User: This site mixes exposed hydrophobic side chains, several charged groups and a strand with backbone hydrogen bonds to offer. How can an antibody Fv satisfy them together? The target is a type II toxin-antitoxin system HicB family antitoxin from Methylophilus sp. 13.

Target: MKNVEFTIEKCCDTKQYVGIIPGISGAHSQGDSIKSLLDNLKEVCELLDVKDVLLTGQYEGAAYKMTL

Starting design: VH: EVQLVESGPALVKPTQTLTLTCSFSGFSPSTDDIDASWIRQPPGKALEWLALIFASRYWEYITYSSSLKTRLTISKDTSKSQVVLTMTNMDPVDTATYYCARVDFDKYSGAESLDLWGRGTLVTVSS VL: QPVLTQPPSASGTPGQRVTISCSGSSSKVRNAKMSWYQQVPGTAPKLLIYGNSKRHSGVPDRFSGSKSATSASLAISGLQSEDEADYYCAAWVESPPVSVVFGGGTKLTVL

Folding the sequences together gives this model.
């Protein structure tokens, strides 16, 4: 299982959360909430056939992960 | 009906690690979807938020109070419908009633709330 | 980290309208969603208001919430003796990360 970092940001213009996996082409998504973002990003990764990856992130008092 | 029950030691010595468990029971969705928070209240004082977890089968998102983040760990145990909080290096000032609460998310308004609370458990840290 | 300031106490007589303020220290509170909790002494808090102004299921409509900029207010009309409790505001700050800030609480006395 490969560990890959990903980031979550909030766009000040749209107020949407944006998730990006650097190094995997097309692996990004957005959502109105943290929960919807993570659900949508999971779905995108399934469509891209991303497997055997542990996505992790940590930023200023948050920790997050997704197992693919 | 969903209910939350906190459990853990009533008495802890200074420097020890506190472990608290929040058990969910009743007609709830799958334990894969656990949204919970821990809050404490020193006797006669205000509520203080400690941590939260949003979790599903495939992902989790965890945040901590900035002042306490180096001492706190929150996790889920989906096999037991439980959320666990640990707090390291306990001190007499950490004496408080510790509550777990369910985080509810209203998708139409985008608002979160703590819509269901456990009864709380008093933890006393000896001096 | 934002601070939410509430008056330490408030009072009223049965039938009156009472308001409890909650003032945010930071622009981060401007976009935060507010919730309000009632705590009867010796019991756990209960949700009253979420999303600035929406009542939780089962909460009487004499409880109402509002927000303007970084300030929020809880109003209780038709005050009853059972309303005597501590009241807490909370801000859901989404900068990310998502965090929660509680106010210091207001003890409401019904005279």
């Amino acid at each position: 299982m490969k560990n890959v970092e990903f980031t979550i940001e909030k766009c000040c213009d749209t107020k949407q959360y944006v998730g990006i996996i650097p190094g995997i082409s097309g692996a990004h998504s957005q959502g109105d909430s943290i929960k919807s973002l993570l659900d949508n990003l999971k779905e995108v990764c399934e469509l891209l056939d991303v497997k055997d990856v542990l996505l992790t992130g940590q930023y200023e008092g948050a920790a997050y992960k997704m197992t693919l | 009906e969903v209910q939350l029950v906190e459990s853990g030691p009533a008495l802890v010595k200074p420097t020890q690690t506190l472990t608290l468990t929040c058990s969910f029971s009743g007609f709830s969705p799958s334990t894969d979807d656990i949204d919970a928070s821990w809050i404490r209240q020193p006797p006669g004082k205000a509520l203080e938020w400690l941590a939260l977890i949003f979790a599903s089968r495939y992902w989790e998102y965890i945040t901590y109070s900035s002042s306490l983040k180096t001492r706190l760990t929150i996790s889920k145990d989906t096999s037991k419908s439980q959320v666990v909080l640990t707090m390291t290096n306990m001190d007499p000032v950490d004496t408080a009633t510790y509550y777990c609460a369910r985080v509810d998310f209203d998708k139409y308004s985008g608002a979160e709330s703590l819509d269901l609370w456990g009864r709380g458990t008093l933890v006393t840290v000896s001096s | 980290q934002p601070v939410l300031t509430q008056p330490p106490s408030a009072s009223g007589t049965p039938g009156q309208r009472v308001t409890i303020s909650c003032s945010g220290s930071s622009s981060k509170v401007r976009n935060a969603k507010m919730s309000w909790y009632q705590q009867v002494p010796g019991t756990a808090p209960k949700l009253l208001i979420y999303g600035n102004s929406k009542r939780h299921s089962g909460v009487p409509d004499r409880f109402s919430g509002s927000k303007s900029a970084t300030s929020a207010s809880l109003a209780i009309s038709g005050l009853q003796s059972e309303d005597e409790a501590d009241y807490y505001c909370a801000a859901w700050v989404e900068s990310p990360p998502v965090s929660v800030v509680f106010g210091g609480g207001t003890k409401l006395t019904v005279l």

Expert: Every structure and outcome here is computed, with no laboratory measurement behind it. HC and LC mark the binder's heavy and light chains, each numbered sequentially.

At the start, HC CDR2 and the adjoining framework form backbone hydrogen bonds along target Gly61 to Thr67. HC Trp59 and Tyr61 cover hydrophobic side chains, HC Asp35 pairs with target Lys35, and LC CDR3 reaches target Lys10 and Tyr17.

User: I need a binder at least as good as the start. Does HC Y58D with LC P97Q clear that bar?

Expert: No, it is predicted to fall far short. HC Tyr58 rests against target Lys42 and bonds to the Thr67 backbone, while LC Pro97 grazes target Tyr59 to Ala62. The candidate has no reliable pose, so contacts cannot explain the loss.

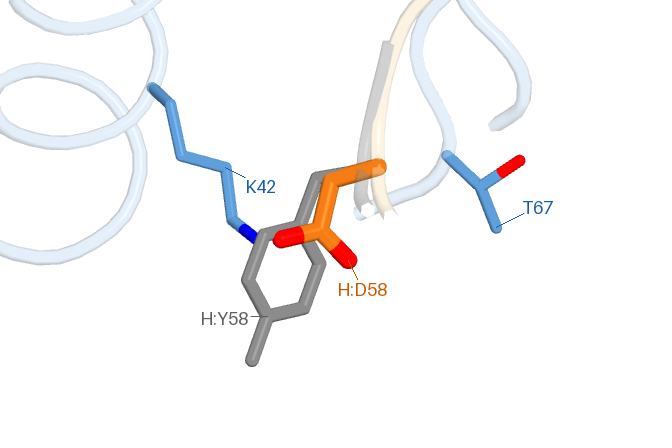
HC Y58D is shown near target Lys42 and Thr67, with the old side chain gray, the new one orange and target residues blue. In every panel, a dashed line is a polar contact in that particular model; the text counts only contacts that most of the models share.

User: Should HC W59Y with HC Y61W bind worse than the best design so far?

Expert: Yes, far worse in the prediction. HC Trp59 covers target Lys35, Leu38 and Met66 and hydrogen-bonds to Asp39. HC Tyr61 sits among target Ile8, Ile34, Ala62 and Tyr64. No dependable pose emerges, suggesting that aromatic character alone is insufficient.

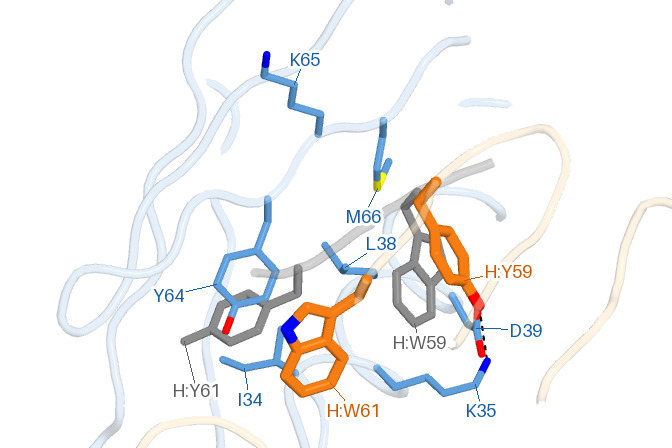
HC W59Y and Y61W appear with target Ile34, Leu38, Asp39 and Tyr64.

User: Suppose someone swaps in HC Y58H and HC Y61G. Is that an upgrade?

Expert: No, a large predicted downgrade. HC His58 still meets target Lys42 but loses the backbone bond, and HC Gly61 has no side chain to replace the ring's packing. The pose shifts, separating HC Asp35 from target Lys35.

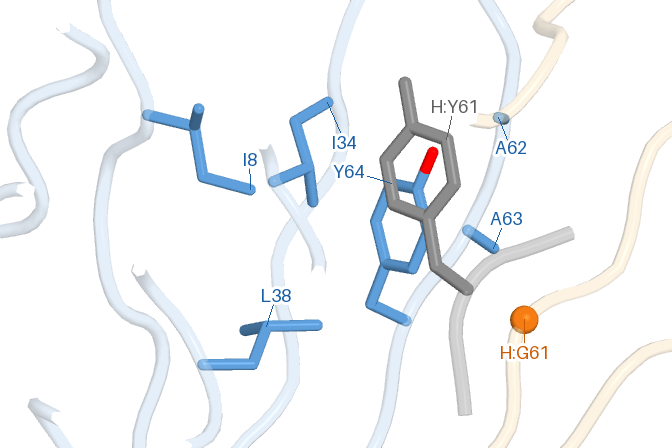
HC Y61G appears with target Ile8, Ile34 and Tyr64.

User: Does HC E60Q with HC Y61F lose affinity?

Expert: Yes, predicted affinity drops sharply. The edits remove a charge beside target Lys65 and the hydroxyl from the ring against target Ile8 and Ile34. Both look conservative, but the placement is too uncertain to show what goes missing.

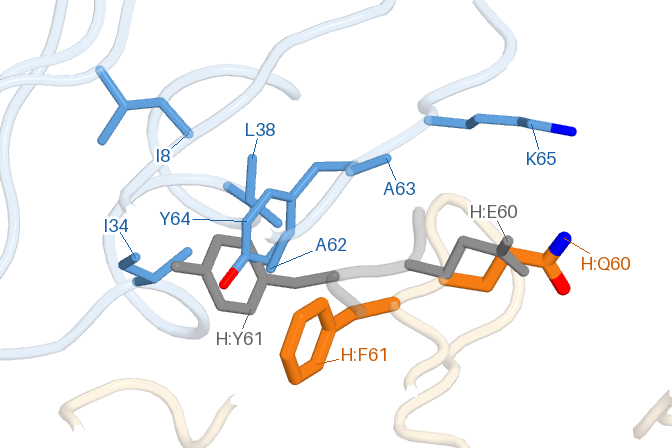
HC E60Q and Y61F appear with target Ile8, Ile34 and Lys65.

User: Does HC W59E with HC Y61L at least match the best design so far?

Expert: No, it is computed to fall well below it. Two rings that cover the target's helix and strands give way to an acid and a smaller hydrophobe. Lost packing is a plausible cause, though there is no trustworthy pose.

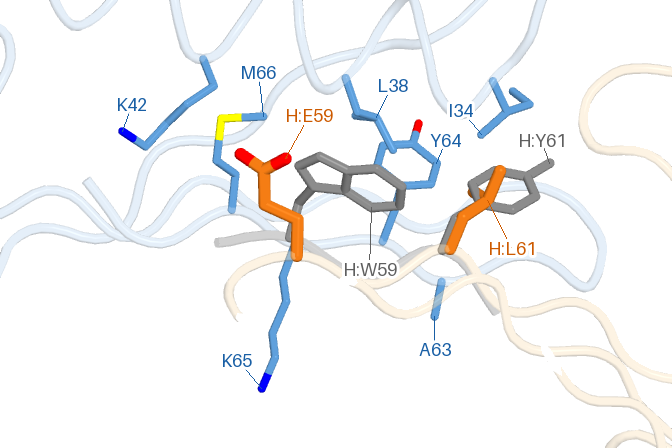
HC W59E and Y61L are laid onto the earlier pose beside target Ile34, Leu38 and Met66.

User: Should HC F105L with LC V98E bind worse?

Expert: Yes, it is expected to bind much worse. HC Leu105, in CDR3, loses the phenylalanine's contact with target Ser33. LC Val98 only brushes target Tyr17 and Ile34, whereas LC Glu98 forms a salt bridge with target Lys35. HC Glu112 joins it, but HC Asp35 loses that lysine and HC Phe54 leaves target Ile34. The new bridges apparently fail to compensate.

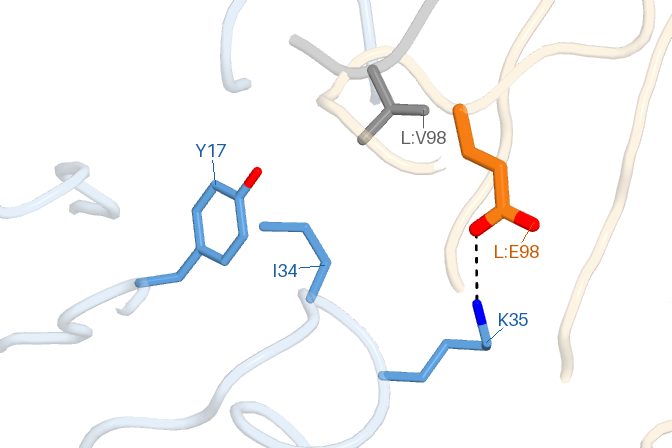
LC V98E appears with target Tyr17, Ile34 and Lys35.

User: Would HC Y61R with LC V98A be an upgrade?

Expert: No, a steep downgrade in the model. HC Arg61 brings charge to a position facing target Ile8 and Ile34, and LC Ala98 trims a marginal contact. Burying that charge could be costly, but the binding geometry is unresolved.

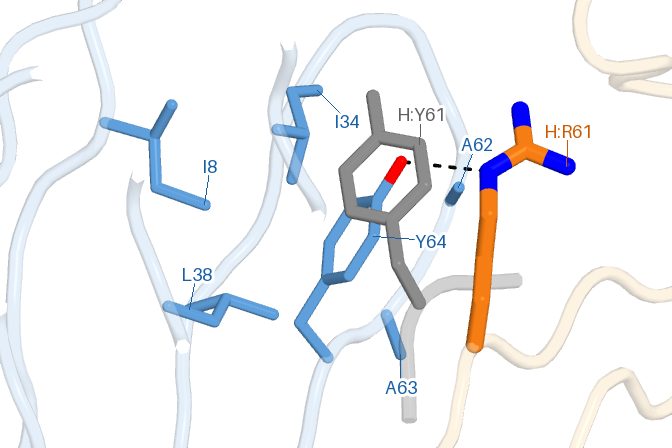
HC Y61R appears with target Ile8, Ile34 and Tyr64.

User: Does HC Y58N with LC P96D lose affinity?

Expert: Yes, the predicted loss is large. HC Asn58 keeps the tyrosine's contacts and adds a hydrogen bond to the target Thr67 backbone. LC Asp96 touches target Ile8 in place of Glu9 and Lys10, and LC Glu94 loses its salt bridge with that lysine. A carboxylate may be poorly suited beside isoleucine.

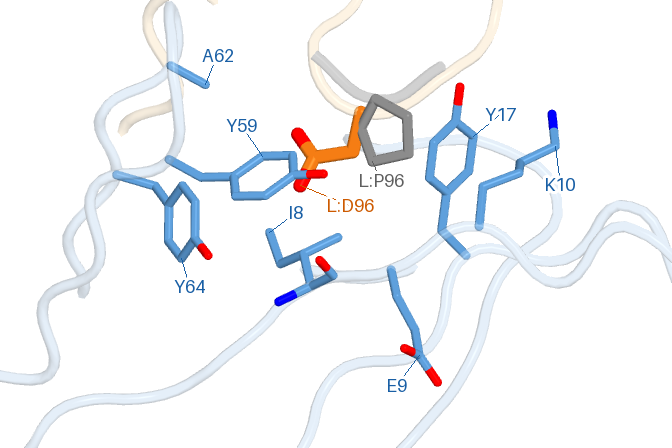
LC P96D appears with target Ile8, Glu9 and Lys10.

User: Does HC Y58F with HC W59D clear the bar?

Expert: No, it misses by a wide predicted margin. HC Phe58 retains a ring, but HC Asp59 replaces the indole that bonds to target Asp39 with a small acid. Repulsion and lost packing are possible, though no firm pose supports either.

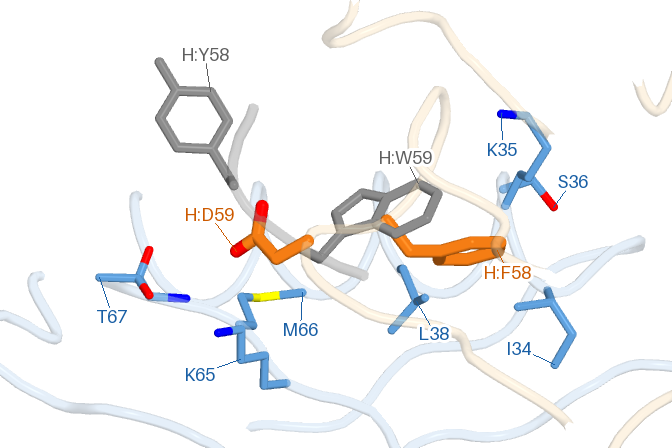
HC Y58F and W59D are laid onto the earlier pose beside target Lys35, Leu38 and Met66.

User: Should HC F54L with LC P96L bind worse than the best design so far?

Expert: No, it is predicted to bind better, and both edits carry forward. LC Leu96 keeps the proline's contacts with target Glu9 and Lys10 and also reaches Ile8, Tyr17 and Tyr59. HC Leu54, in CDR2, holds target Ile34 but releases Lys35, which gains a salt bridge from HC Asp33. Broader hydrophobic packing may explain the gain, though neither edit is tested alone.

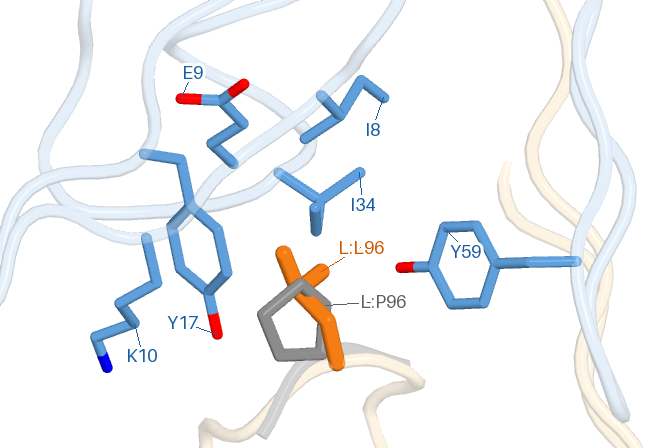
LC P96L appears with target Ile8, Tyr17 and Tyr59.

User: Suppose HC D35Q and HC E60W go in next. Is that an upgrade?

Expert: No, a large computed downgrade. HC Gln35, in CDR1, gives up the salt bridge with target Lys35. HC Trp60 merely preserves the packing and backbone bond at target Lys65, and HC Lys69 loses its bridge to target Glu60. Weaker charge pairing may be responsible.

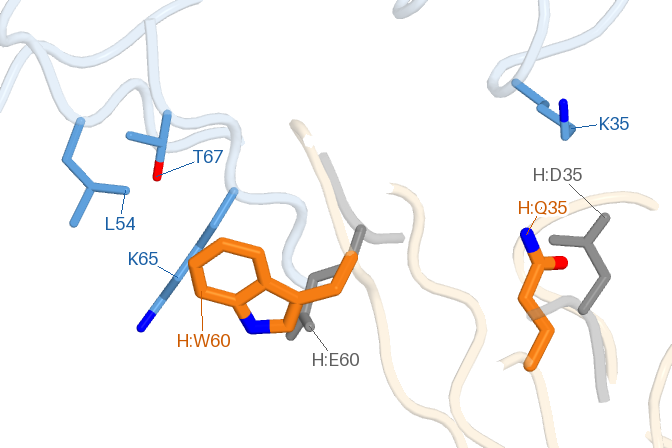
HC D35Q and E60W appear with target Lys35 and Lys65.

User: Does HC Y58D with HC F105Y lose affinity?

Expert: No, it gains predicted affinity and becomes the best design so far. HC Asp58 keeps the backbone bond to target Thr67 and adds a salt bridge to Lys42 on the target's helix. HC Tyr105 retains target Ser33 but leaves Lys35, and HC Tyr64 loses its backbone bond to target Gly61.

The new bridge is a plausible benefit. However, HC Y58D also appears in the unsuccessful candidate with LC P97Q, so the accompanying residues evidently matter.

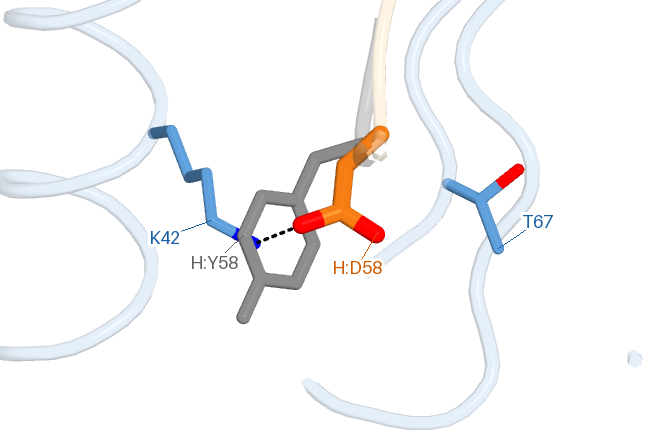
HC Y58D appears with target Lys42 and Thr67.

User: Does HC Y61L with HC Y105L meet that new bar?

Expert: No, it is predicted to land far below. Leucines replace the ring against target Ile8, Ile34 and Tyr64 and the ring against target Ser33. They may cover these surfaces poorly, but the model cannot place this candidate reliably.

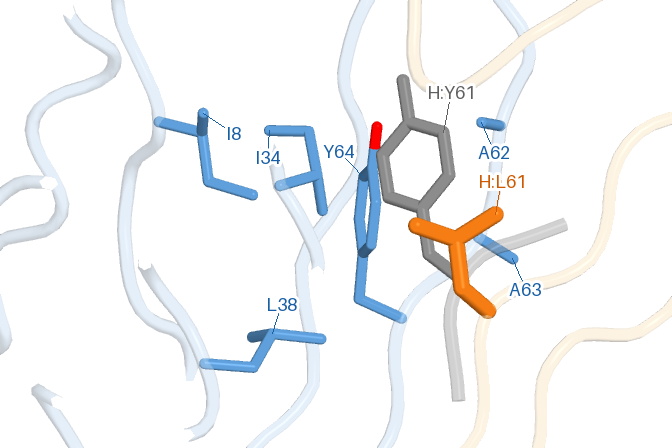
HC Y61L appears with target Ile8, Ile34 and Tyr64.

User: Should HC D58L with LC L96V bind worse?

Expert: Yes, much worse as modelled. HC Leu58 keeps the backbone bond but cannot form the salt bridge with target Lys42. The shorter LC Val96 loses target Lys10 and Tyr59. Either loss could contribute.

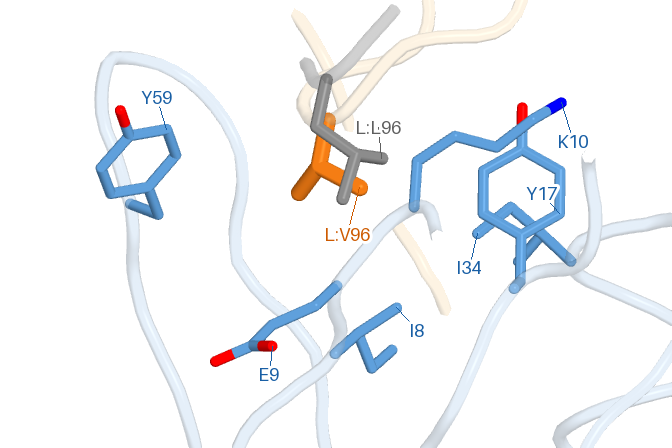
LC L96V appears with target Lys10, Tyr17 and Tyr59.

User: Would HC Y61W with HC Y105F improve binding?

Expert: No, predicted binding falls greatly. HC Trp61 keeps the tyrosine's partners and adds target Tyr59 and Ala62, while HC Phe105 trades target Ser33 for Lys35. Meanwhile HC Leu54 loses target Ile34 and LC Leu96 loses target Ile8, so the larger ring may crowd its neighbours.

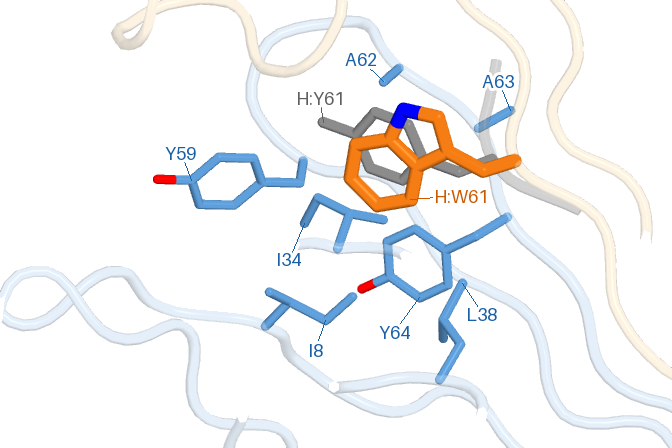
HC Y61W appears with target Ile8, Ile34 and Tyr59.

User: Does HC D33W with LC P97W lose affinity?

Expert: Yes, a great deal in the prediction. HC Trp33 removes an acid paired with target Lys35, and LC Trp97 adds bulk where proline meets target Tyr59 and Glu60. With no credible pose, the cause stays open.

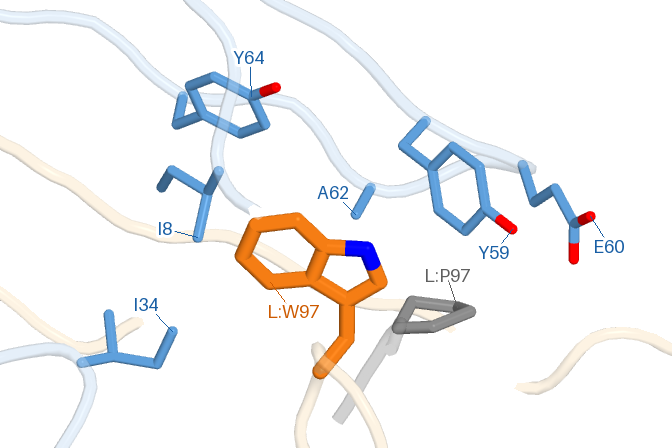
LC P97W is laid onto the earlier pose beside target Tyr59, Glu60 and Ala62.

User: Which design comes out best, and what does this target want?

Expert: The best carries HC F54L, Y58D and F105Y with LC P96L. It has a confidently modelled interface and is predicted to bind far better than the start.

Final design: VH: EVQLVESGPALVKPTQTLTLTCSFSGFSPSTDDIDASWIRQPPGKALEWLALILASRDWEYITYSSSLKTRLTISKDTSKSQVVLTMTNMDPVDTATYYCARVDYDKYSGAESLDLWGRGTLVTVSS VL: QPVLTQPPSASGTPGQRVTISCSGSSSKVRNAKMSWYQQVPGTAPKLLIYGNSKRHSGVPDRFSGSKSATSASLAISGLQSEDEADYYCAAWVESLPVSVVFGGGTKLTVL

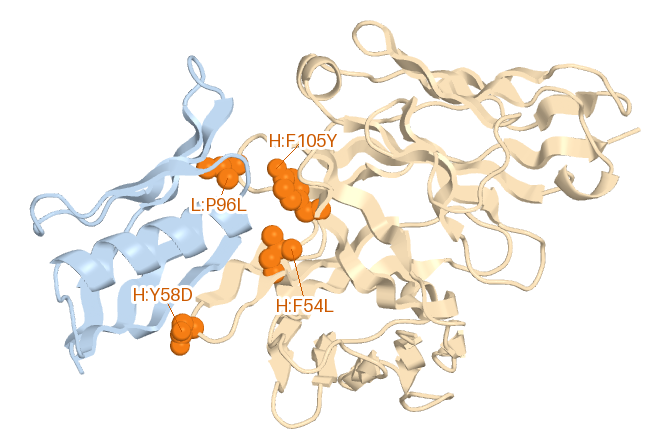
The whole final complex shows the target in pale blue, the binder in pale orange and the changed side chains as orange spheres.

Because the edits come in pairs, preferences at single positions are inferences. The predictions favor backbone pairing from HC Asp58, Glu60 and Ile62 to the target strand, with HC Trp59 and Tyr61 covering the adjacent hydrophobic surface. Around these, they favor leucine at HC 54 against target Ile34, leucine at LC 96 across target Ile8, Tyr17 and Tyr59, and tyrosine at HC 105 beside target Ser33.

They also favor well-placed acids: HC Asp33 and Asp35 for target Lys35, HC Asp58 for target Lys42, and LC Glu94 for target Lys10.

They argue against replacing HC Trp59, HC Tyr61 or LC Pro97, putting charge into hydrophobic contacts, and adding bulk or salt bridges at the expense of existing interactions.